Student: The target is a co-chaperone DjlA N-terminal domain-containing protein from Synechococcus: METGTAFAAIALAAVASDGVCTREEARALRRELEFRYPYTHMDESAMGTLFDQLLRRIREDGHGDLLTEAAGALDHQQQLTAFAVACNLVRSDYRTTPEEEAFLEDLARAMDLDAADRKTIPHVLTILYRDALQPHPASTGTAG

The starting nanobody, numbered sequentially along its chain, is: EVQLVESGGGLVQAGGSLRLSCVASGITIDKKFMAWYRQPPGNERDWVATINDDSGYYADSVKGRFTVSRDNAKNTLYLQMNSLEPEDTATYYCWDFSNDIWGQGTLVTVSS

The two are predicted to dock like this:
């Protein structure tokens, strides 16, 4: 598997592991890839073909074997970047569902990430994307 | 030149039905990940329904009333809308995930 295909497979699986994603998730995926080599050298038709192929593979075979193969195609630094991108893509409001946590655990295991990276990378992303100031009290409550 | 063209919109009374069509050219829609969105007047586009291969997925507000489907021979995506409510009034767009292409939209107006 080519490294560009491997990186994209991990990012796509983070938003569409069950074969469904929202328009916002699709846009977030494209933002994570569009300014990274090699995707800066791919036109929209090539990106579309890549995504169609990867979605078909997830649908037919599930994401597990795809993630294992993709992780094996990346070096350690590329794995760290892919893990950070996957962490960022599964976030919606600074929270992660149990299914998304299980996905990230499976990915970290496939990459054999150490405990420090597994903890530090999600933590830094939490810090990066919280509000700059506390919201108004009416907007911070879970009032019905 | 990938192009999506929506049609089938119009004025309908509450409780009525419409079927929207989205004809694709420049791509084959078979098994593709595609969706319907709508933009109510003065609001942002909201997700309505997704089709992935043969499986349809729906927003809670339309679940049980709307059905997404495709006809590969006509290269056309459909949205069957039943039990229409005034809140369904919007311009409806089809979307192709892999190429990130929208149609021009078709207006649906539901009168009370």
């Amino acid at each position: 598997m080519e490294t560009g295909t491997a990186f994209a497979a991990i990012a796509l699986a983070a938003v569409a592991s069950d074969g469904v994603c929202t328009r916002e998730e699709a846009r977030a995926l494209r933002r994570e890839l569009e300014f990274r080599y090699p995707y800066t050298h791919m036109d929209e038709s090539a990106m579309g073909t890549l995504f169609d192929q990867l979605l078909r593979r997830i649908r037919e075979d599930g994401h597990g074997d795809l993630l294992t193969e993709a992780a094996g195609a990346l070096d350690h630094q590329q794995q760290l970047t892919a893990f950070a991108v996957a962490c960022n893509l599964v976030r919606s409001d600074y929270r992660t569902t149990p299914e998304e946590e299980a996905f990230l655990e499976d990915l970290a295991r496939a990459m054999d990430l150490d405990a420090a990276d597994r903890k530090t990378i999600p933590h830094v992303l939490t810090i990066l994307y919280r509000d700059a100031l506390q919201p108004h009290p009416a907007s911070t409550g879970t009032a019905g | 030149e990938v192009q999506l063209v929506e049609s089938g919109g119009g004025l309908v009374q509450a409780g009525g039905s419409l079927r929207l069509s989205c004809v694709a050219s420049g791509i084959t829609i078979d098994k593709k990940f595609m969706a319907w969105y709508r933009q109510p007047p003065g609001n942002e586009r909201d997700w309505v329904a997704t089709i992935n291969d043969d499986s349809g997925y729906y927003a809670d507000s339309v679940k049980g009333r709307f059905t997404v489907s495709r006809d590969n021979a006509k290269n056309t995506l459909y949205l069957q809308m039943n039990s229409l409510e005034p809140e369904d009034t919007a311009t409806y767009y089809c979307w192709d995930f892999s190429n990130d292409i929208w149609g021009q939209g078709t207006l649906v107006t539901v009168s009370s």

Tutor: All the structures and outcomes here are computed predictions, plausible but untested by measurement.

Student: Consider Ser98Tyr/Asn99Asp in the binder's CDR3. Ser98 hydrogen-bonds to the target's Arg30 and Asp52 and packs against Gly48, while Asn99 grazes Arg30, Glu44 and Ser45. Does this raise, lower or preserve predicted binding?

Tutor: It lowers it, and no reliable pose emerges. Tyrosine may crowd the serine's site, or aspartate may be repelled by nearby target acids.

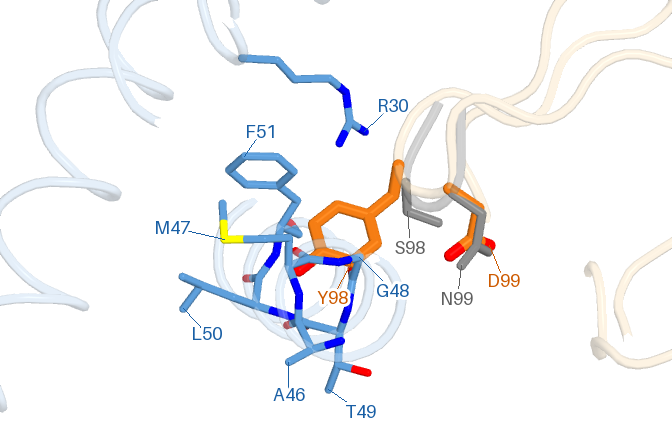
Ser98Tyr/Asn99Asp overlaid on the earlier pose near target Arg30 and Gly48, with old side chains gray, new ones orange and target residues blue. Dashes in these pictures mark polar contacts in a single prediction; the text goes by what most predictions agree on, which may be fewer bonds.

Student: The binder's Asp53, in CDR2, forms a salt bridge with the target's Arg59. How does Asp53Gly compare with the starting design?

Tutor: It is predicted to bind much more tightly and becomes the best design so far. Gly53 only brushes Arg59, but the backbone of binder Lys31 now hydrogen-bonds to it. Glycine's small size and flexibility may let the loops settle better.

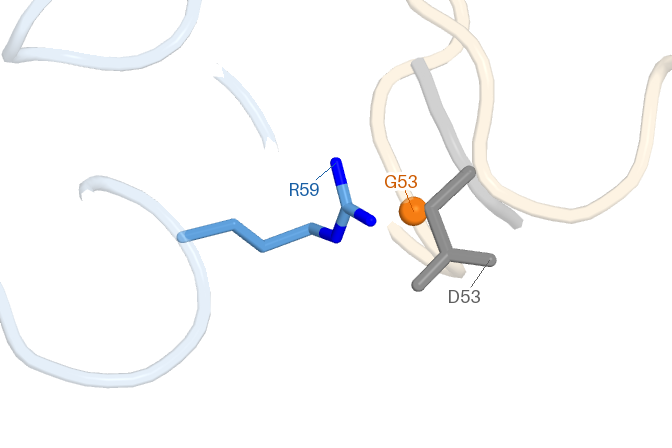
Asp53Gly beside target Arg59.

Student: Should I expect Asn52Gln/Phe97Leu to leave binding intact or change it? Binder Asn52 hydrogen-bonds to target Arg59. Phe97, in CDR3, rests against target Leu12, Cys21, Ala26 and Leu55.

Tutor: Expect a large change for the worse, with no dependable pose. Leucine may underfill that hydrophobic patch, or the longer glutamine may misplace its amide.

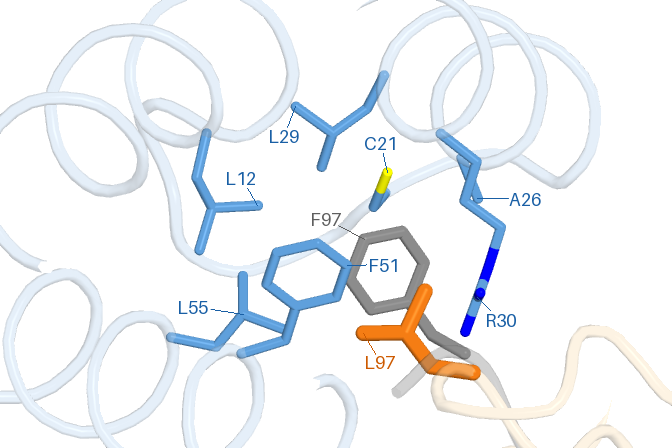
Phe97Leu among target Leu12, Cys21, Ala26 and Leu55.

Student: Does Gly53Lys/Tyr57Trp make a better binder? In CDR2, Gly53 skims the target's Arg59, and Tyr57 lies against its loop residues Gly19 and Val20.

Tutor: No, the prediction is a far worse one, without a convincing pose. Lysine would bring positive charge near Arg59, and tryptophan may be too bulky for the loop.

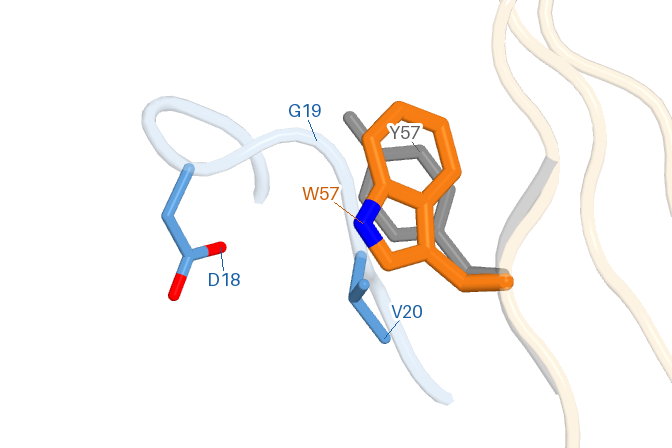
Tyr57Trp overlaid on the earlier pose beside target Asp18, Gly19 and Val20.

Student: Consider Tyr57Ala/Asp100Arg. Tyr57 covers target Gly19 and Val20, and Asp100, in CDR3, leans on target Arg30. Does predicted binding rise, fall or hold?

Tutor: It falls sharply, and the placement becomes uncertain. Alanine gives up the ring's packing surface, while arginine faces a helix already rich in arginines. Either could be responsible.

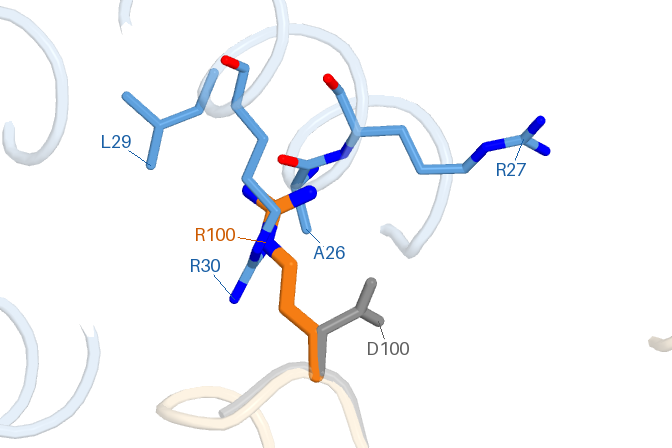
Asp100Arg overlaid on the earlier pose near target Arg27 and Arg30.

Student: How does Phe33Leu/Asn52Leu compare with the best design so far? Phe33, in CDR1, contacts target Gly19, Val20, Cys21 and Leu55, and Asn52 has its hydrogen bond to Arg59.

Tutor: It is predicted to bind much more weakly, with no trustworthy pose. Leucine offers neither a flat ring at 33 nor a polar side chain at 52, and both losses could matter.

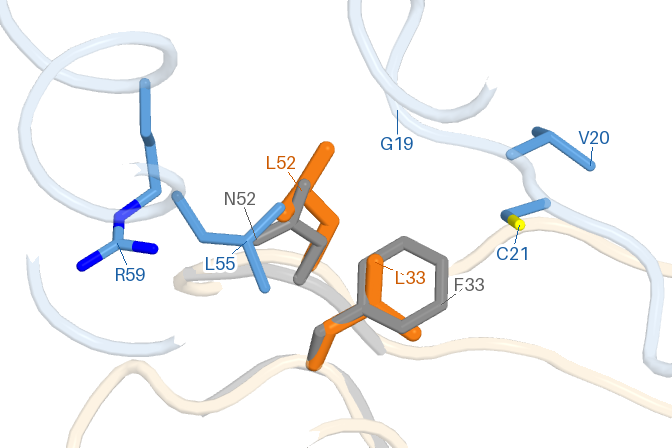
Phe33Leu/Asn52Leu overlaid on the earlier pose near target Val20, Cys21, Leu55 and Arg59.

Student: Should I expect Phe33Tyr alone to change binding? It adds a hydroxyl to the ring lying against the target's Gly19 to Cys21 loop and Leu55.

Tutor: Expect a change, much for the worse. A hydroxyl needs room and a partner, which this design may not provide, but without a reliable pose the contacts cannot explain the result.

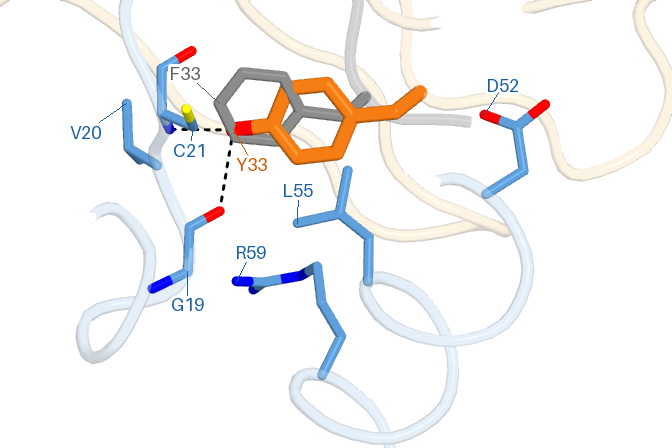
Phe33Tyr near target Gly19, Val20, Cys21 and Leu55.

Student: Does Phe97Leu/Asp100Phe improve the binder? Phe97 occupies the target's patch around Leu12 and Leu55, and Asp100 touches its Arg30.

Tutor: No, it is predicted to be far worse and finds no clear pose. Both candidates with Leu97 suggest that the ring matters, though each has a second mutation, here one that removes an acid beside Arg30.

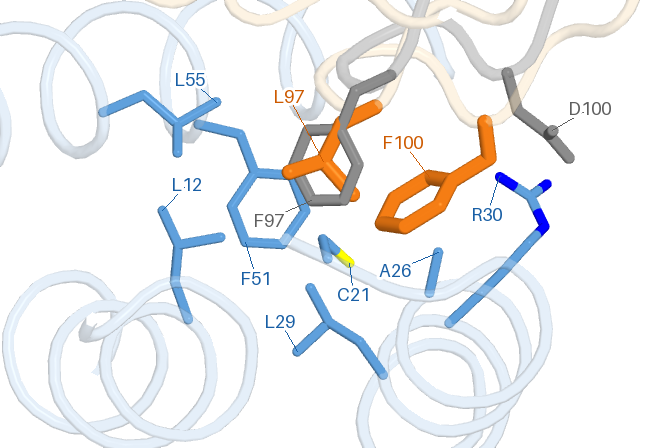
Phe97Leu/Asp100Phe near target Leu12, Ala26, Arg30 and Leu55.

Student: Consider Asn52Asp/Asn99Arg. Binder Asn52 hydrogen-bonds to target Arg59, while Asn99 lightly touches Arg30, Glu44 and Gly48. Is predicted binding raised, lowered or preserved?

Tutor: It is raised, and both mutations carry forward. The binder's new Asp52 forms a salt bridge with target Arg59. Arg99 packs against target Gly48 and forms a salt bridge with the target's own Asp52. Complementary charge probably helps, though this candidate cannot apportion the gain.

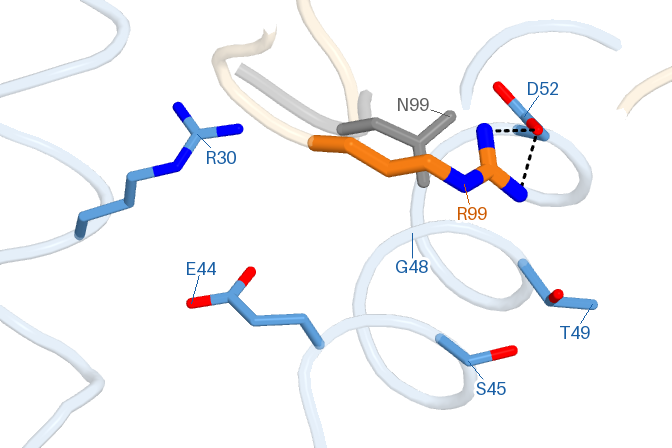
Asn99Arg near target Gly48 and Asp52.

Student: How does Arg99His/Asp100Gln compare with that design? Arg99 meets target Gly48 and Asp52, and Asp100 rests on Arg30.

Tutor: Its predicted binding is much weaker. His99 keeps the Gly48 contact but loses the salt bridge. Gln100 packs against target Ala26 and Arg30 and hydrogen-bonds to Ala26's backbone, while binder Phe97 loses its backbone bond to Arg30. The new contacts apparently cannot repay those losses.

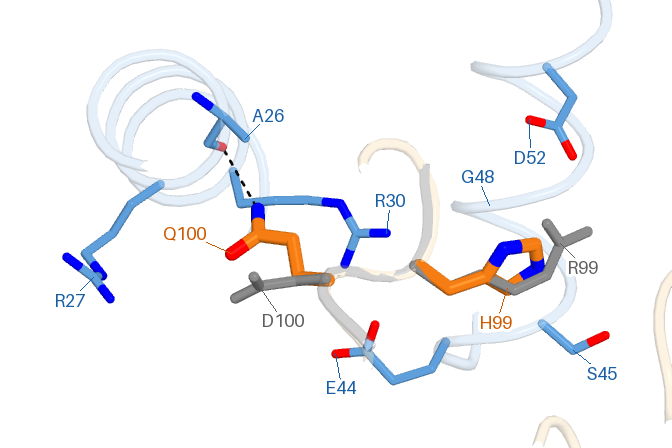
Arg99His/Asp100Gln near target Ala26, Arg30, Gly48 and Asp52.

Student: Should I expect Phe33Tyr/Met34Ile to leave binding intact? Phe33 now touches target Cys21 and Leu55, and its CDR1 neighbor Met34 has no lasting target contact.

Tutor: Expect a change for the better, giving a new best design so far. Tyr33 keeps the packing and hydrogen-bonds to Cys21's backbone, while Ile34 stays off the target. Binder Asp100 gains a salt bridge to target Arg23, and Lys32 loses one to target Asp52. Tyrosine fared badly earlier, so Ile34 or the new charges at 52 and 99 may help position it.

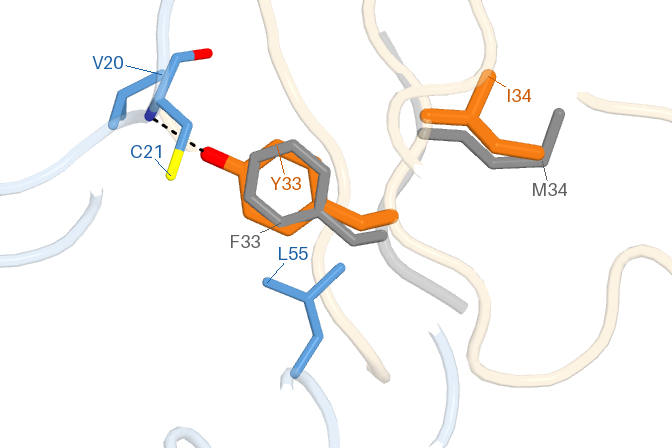
Phe33Tyr/Met34Ile near target Val20, Cys21 and Leu55.

Student: Does Gly56Pro/Arg99Asn make a better binder? Gly56, in CDR2, makes no consistent target contact, and Arg99 engages target Gly48 and Asp52.

Tutor: No, a worse one is predicted. Pro56 also stays clear, and Asn99 only grazes target Arg30, Glu44 and Gly48. Binder Lys32 regains its bridge to target Asp52. Losing arginine is a likely cause, though proline could also alter its loop.

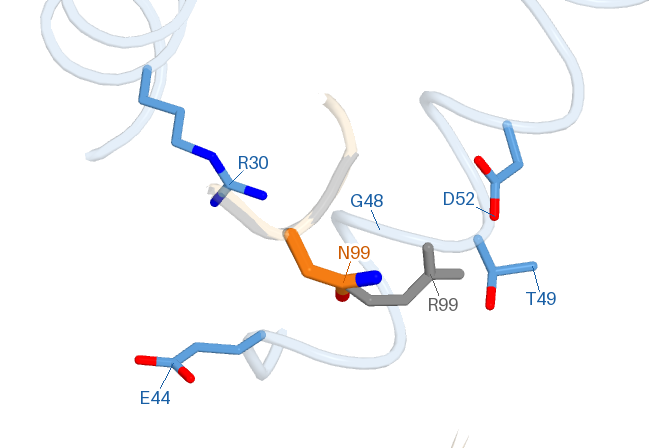
Arg99Asn near target Arg30, Glu44, Gly48 and Asp52.

Student: Consider Arg99Ser alone, replacing the side chain that reaches target Gly48 and Asp52. Does it raise, lower or preserve predicted binding?

Tutor: It lowers it greatly. Ser99 merely brushes target Arg30, and Lys32 again pairs with target Asp52 without making up the loss. This isolates position 99 and suggests that arginine's reach and charge matter there.

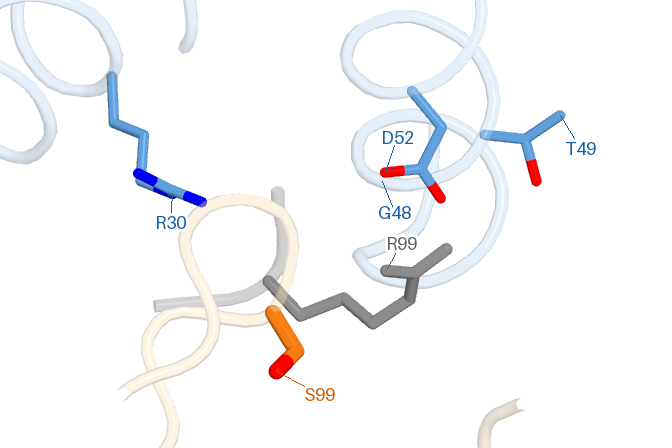
Arg99Ser near target Arg30, Gly48 and Asp52.

Student: How does Tyr33Leu/Phe97Tyr compare with the best design so far? Tyr33 bonds to target Cys21 and touches Leu55, while Phe97 nestles among Leu12, Cys21, Ala26, Leu29 and Leu55.

Tutor: It is predicted to bind far more weakly, with no credible pose. Leu33 cannot make the side-chain hydrogen bond, and Tyr97 may bury a hydroxyl in hydrophobic surroundings.

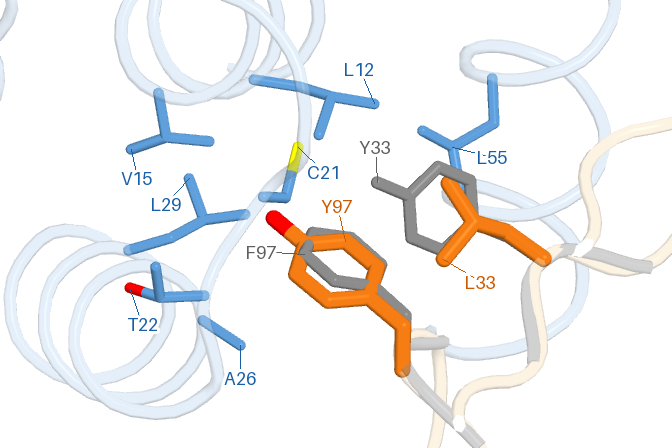
Tyr33Leu/Phe97Tyr overlaid on the earlier pose near target Leu12, Cys21, Leu29 and Leu55.

Student: Binder Lys32, in CDR1, packs against target Asp52. Should I expect Lys32Arg to change binding?

Tutor: Yes, expect it to be much worse. Arg32 forms a salt bridge with target Asp52, binder Thr50 picks up target Val20, and binder Asp96 no longer sits near the like-charged target Asp52. However, Phe97 loses target Leu29. These mostly favorable changes do not explain the drop well, though the larger side chain may shift CDR3.

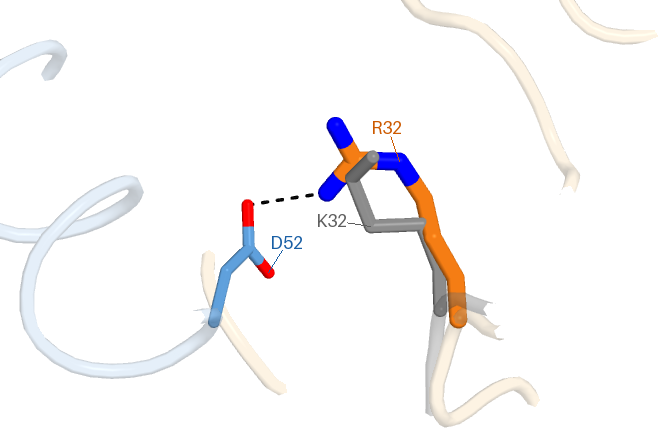
Lys32Arg beside target Asp52.

Student: Does Ser98Arg/Arg99Gln improve the binder? Ser98 touches target Gly48 and hydrogen-bonds to Arg30 and to Asp52's backbone and side chain. Arg99 pairs with that same aspartate.

Tutor: No, it is predicted to be much worse, and no firm pose appears. Arginine probably crowds the serine's site, while uncharged glutamine cannot keep the salt bridge.

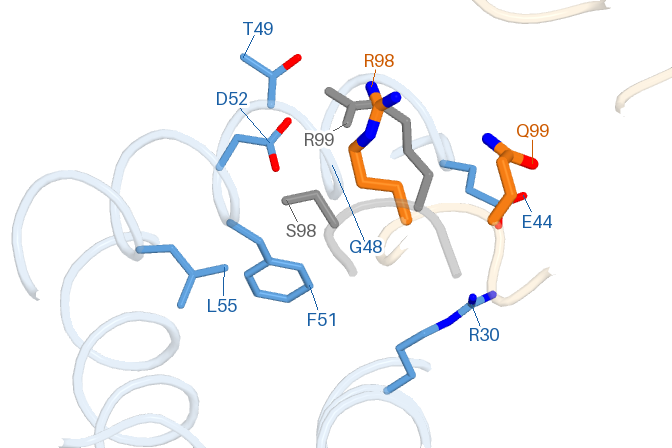
Ser98Arg/Arg99Gln near target Arg30, Gly48 and Asp52.

Student: Consider Ser98Val, at the serine that bonds to target Arg30 and Asp52. Does predicted binding rise, fall or hold?

Tutor: It falls steeply. Val98 keeps the backbone bond to Arg30 and packs against target Gly48 and Phe51, but both bonds to Asp52 disappear. Binder Phe97 loses target Leu29, Arg99 loses Gly48, and framework Arg45 approaches the like-charged target Arg23. The site seems to need a small polar side chain.

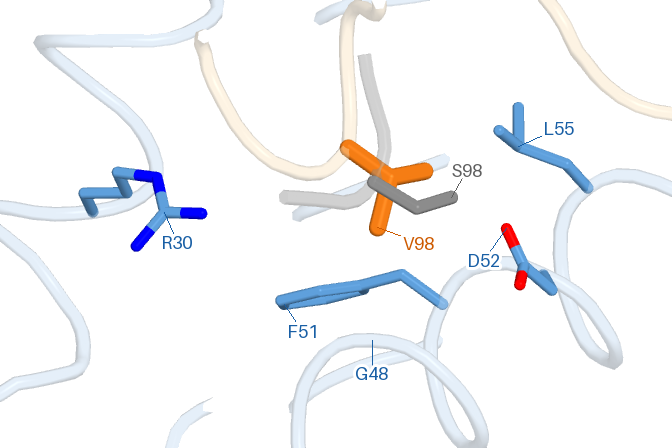
Ser98Val near target Gly48, Phe51 and Asp52.

Student: How does Tyr33Phe compare with the best design so far? Tyr33 hydrogen-bonds to target Cys21's backbone and packs against Cys21 and Leu55.

Tutor: It is predicted to bind more weakly. Phe33 keeps the packing but loses the hydrogen bond, and binder Asp52 no longer packs against target Arg59. With Ile34 unchanged, the hydroxyl itself appears to help in this setting.

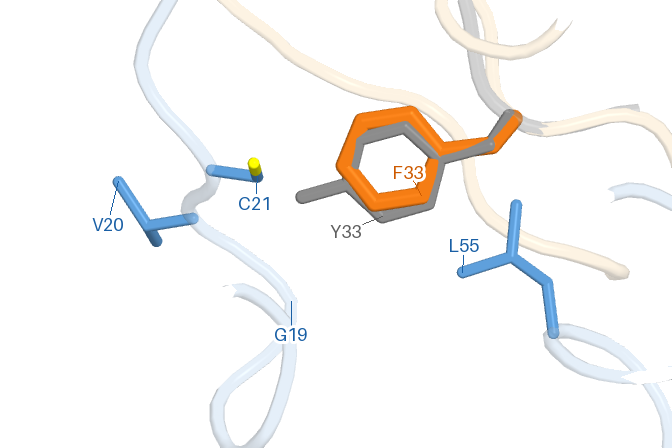
Tyr33Phe near target Val20, Cys21 and Leu55.

Student: Which design is best overall?

Tutor: The one with Phe33Tyr/Met34Ile/Asn52Asp/Asp53Gly/Asn99Arg. It has a confidently modelled interface and is predicted to bind far better than the start: EVQLVESGGGLVQAGGSLRLSCVASGITIDKKYIAWYRQPPGNERDWVATIDGDSGYYADSVKGRFTVSRDNAKNTLYLQMNSLEPEDTATYYCWDFSRDIWGQGTLVTVSS

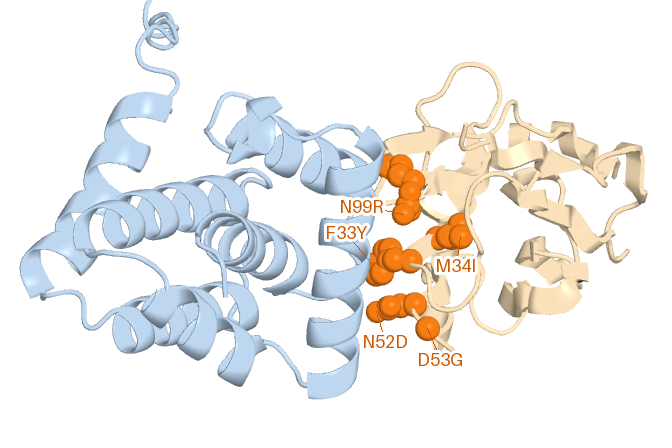
The final complex, with the target pale blue, the binder pale orange and side chains that differ from the start as orange spheres.

Student: What does this target want from a binder?

Tutor: The predictions favor a hydrophobic center bordered by matched polar groups. Binder Phe97 fills the patch formed by target Leu12, Cys21, Ala26, Leu29 and Leu55, although it is never mutated alone. Beside it, Tyr33 bonds to Cys21's backbone, a benefit seen only with Ile34, Asp52 and Arg99 in the binder. Binder Tyr57 and Trp47 cover target Val20, while Tyr37, Trp95 and Trp102 meet target Arg23.

The target's Asp52 favors a small hydroxyl-bearing residue at binder position 98 and a long, positive arginine at 99. The target's arginines suit acids, with binder Asp52 facing Arg59 and Asp100 facing Arg23 and Arg30. Position 53 does best as glycine.

The predictions argue against bulky or hydrophobic residues at 98, shorter uncharged ones at 99, arginine at 32 and, less certainly, replacing the rings at 57 and 97. They also warn against judging by salt bridges alone, since predicted binding improves when Asp53Gly removes one and worsens when Lys32Arg adds one.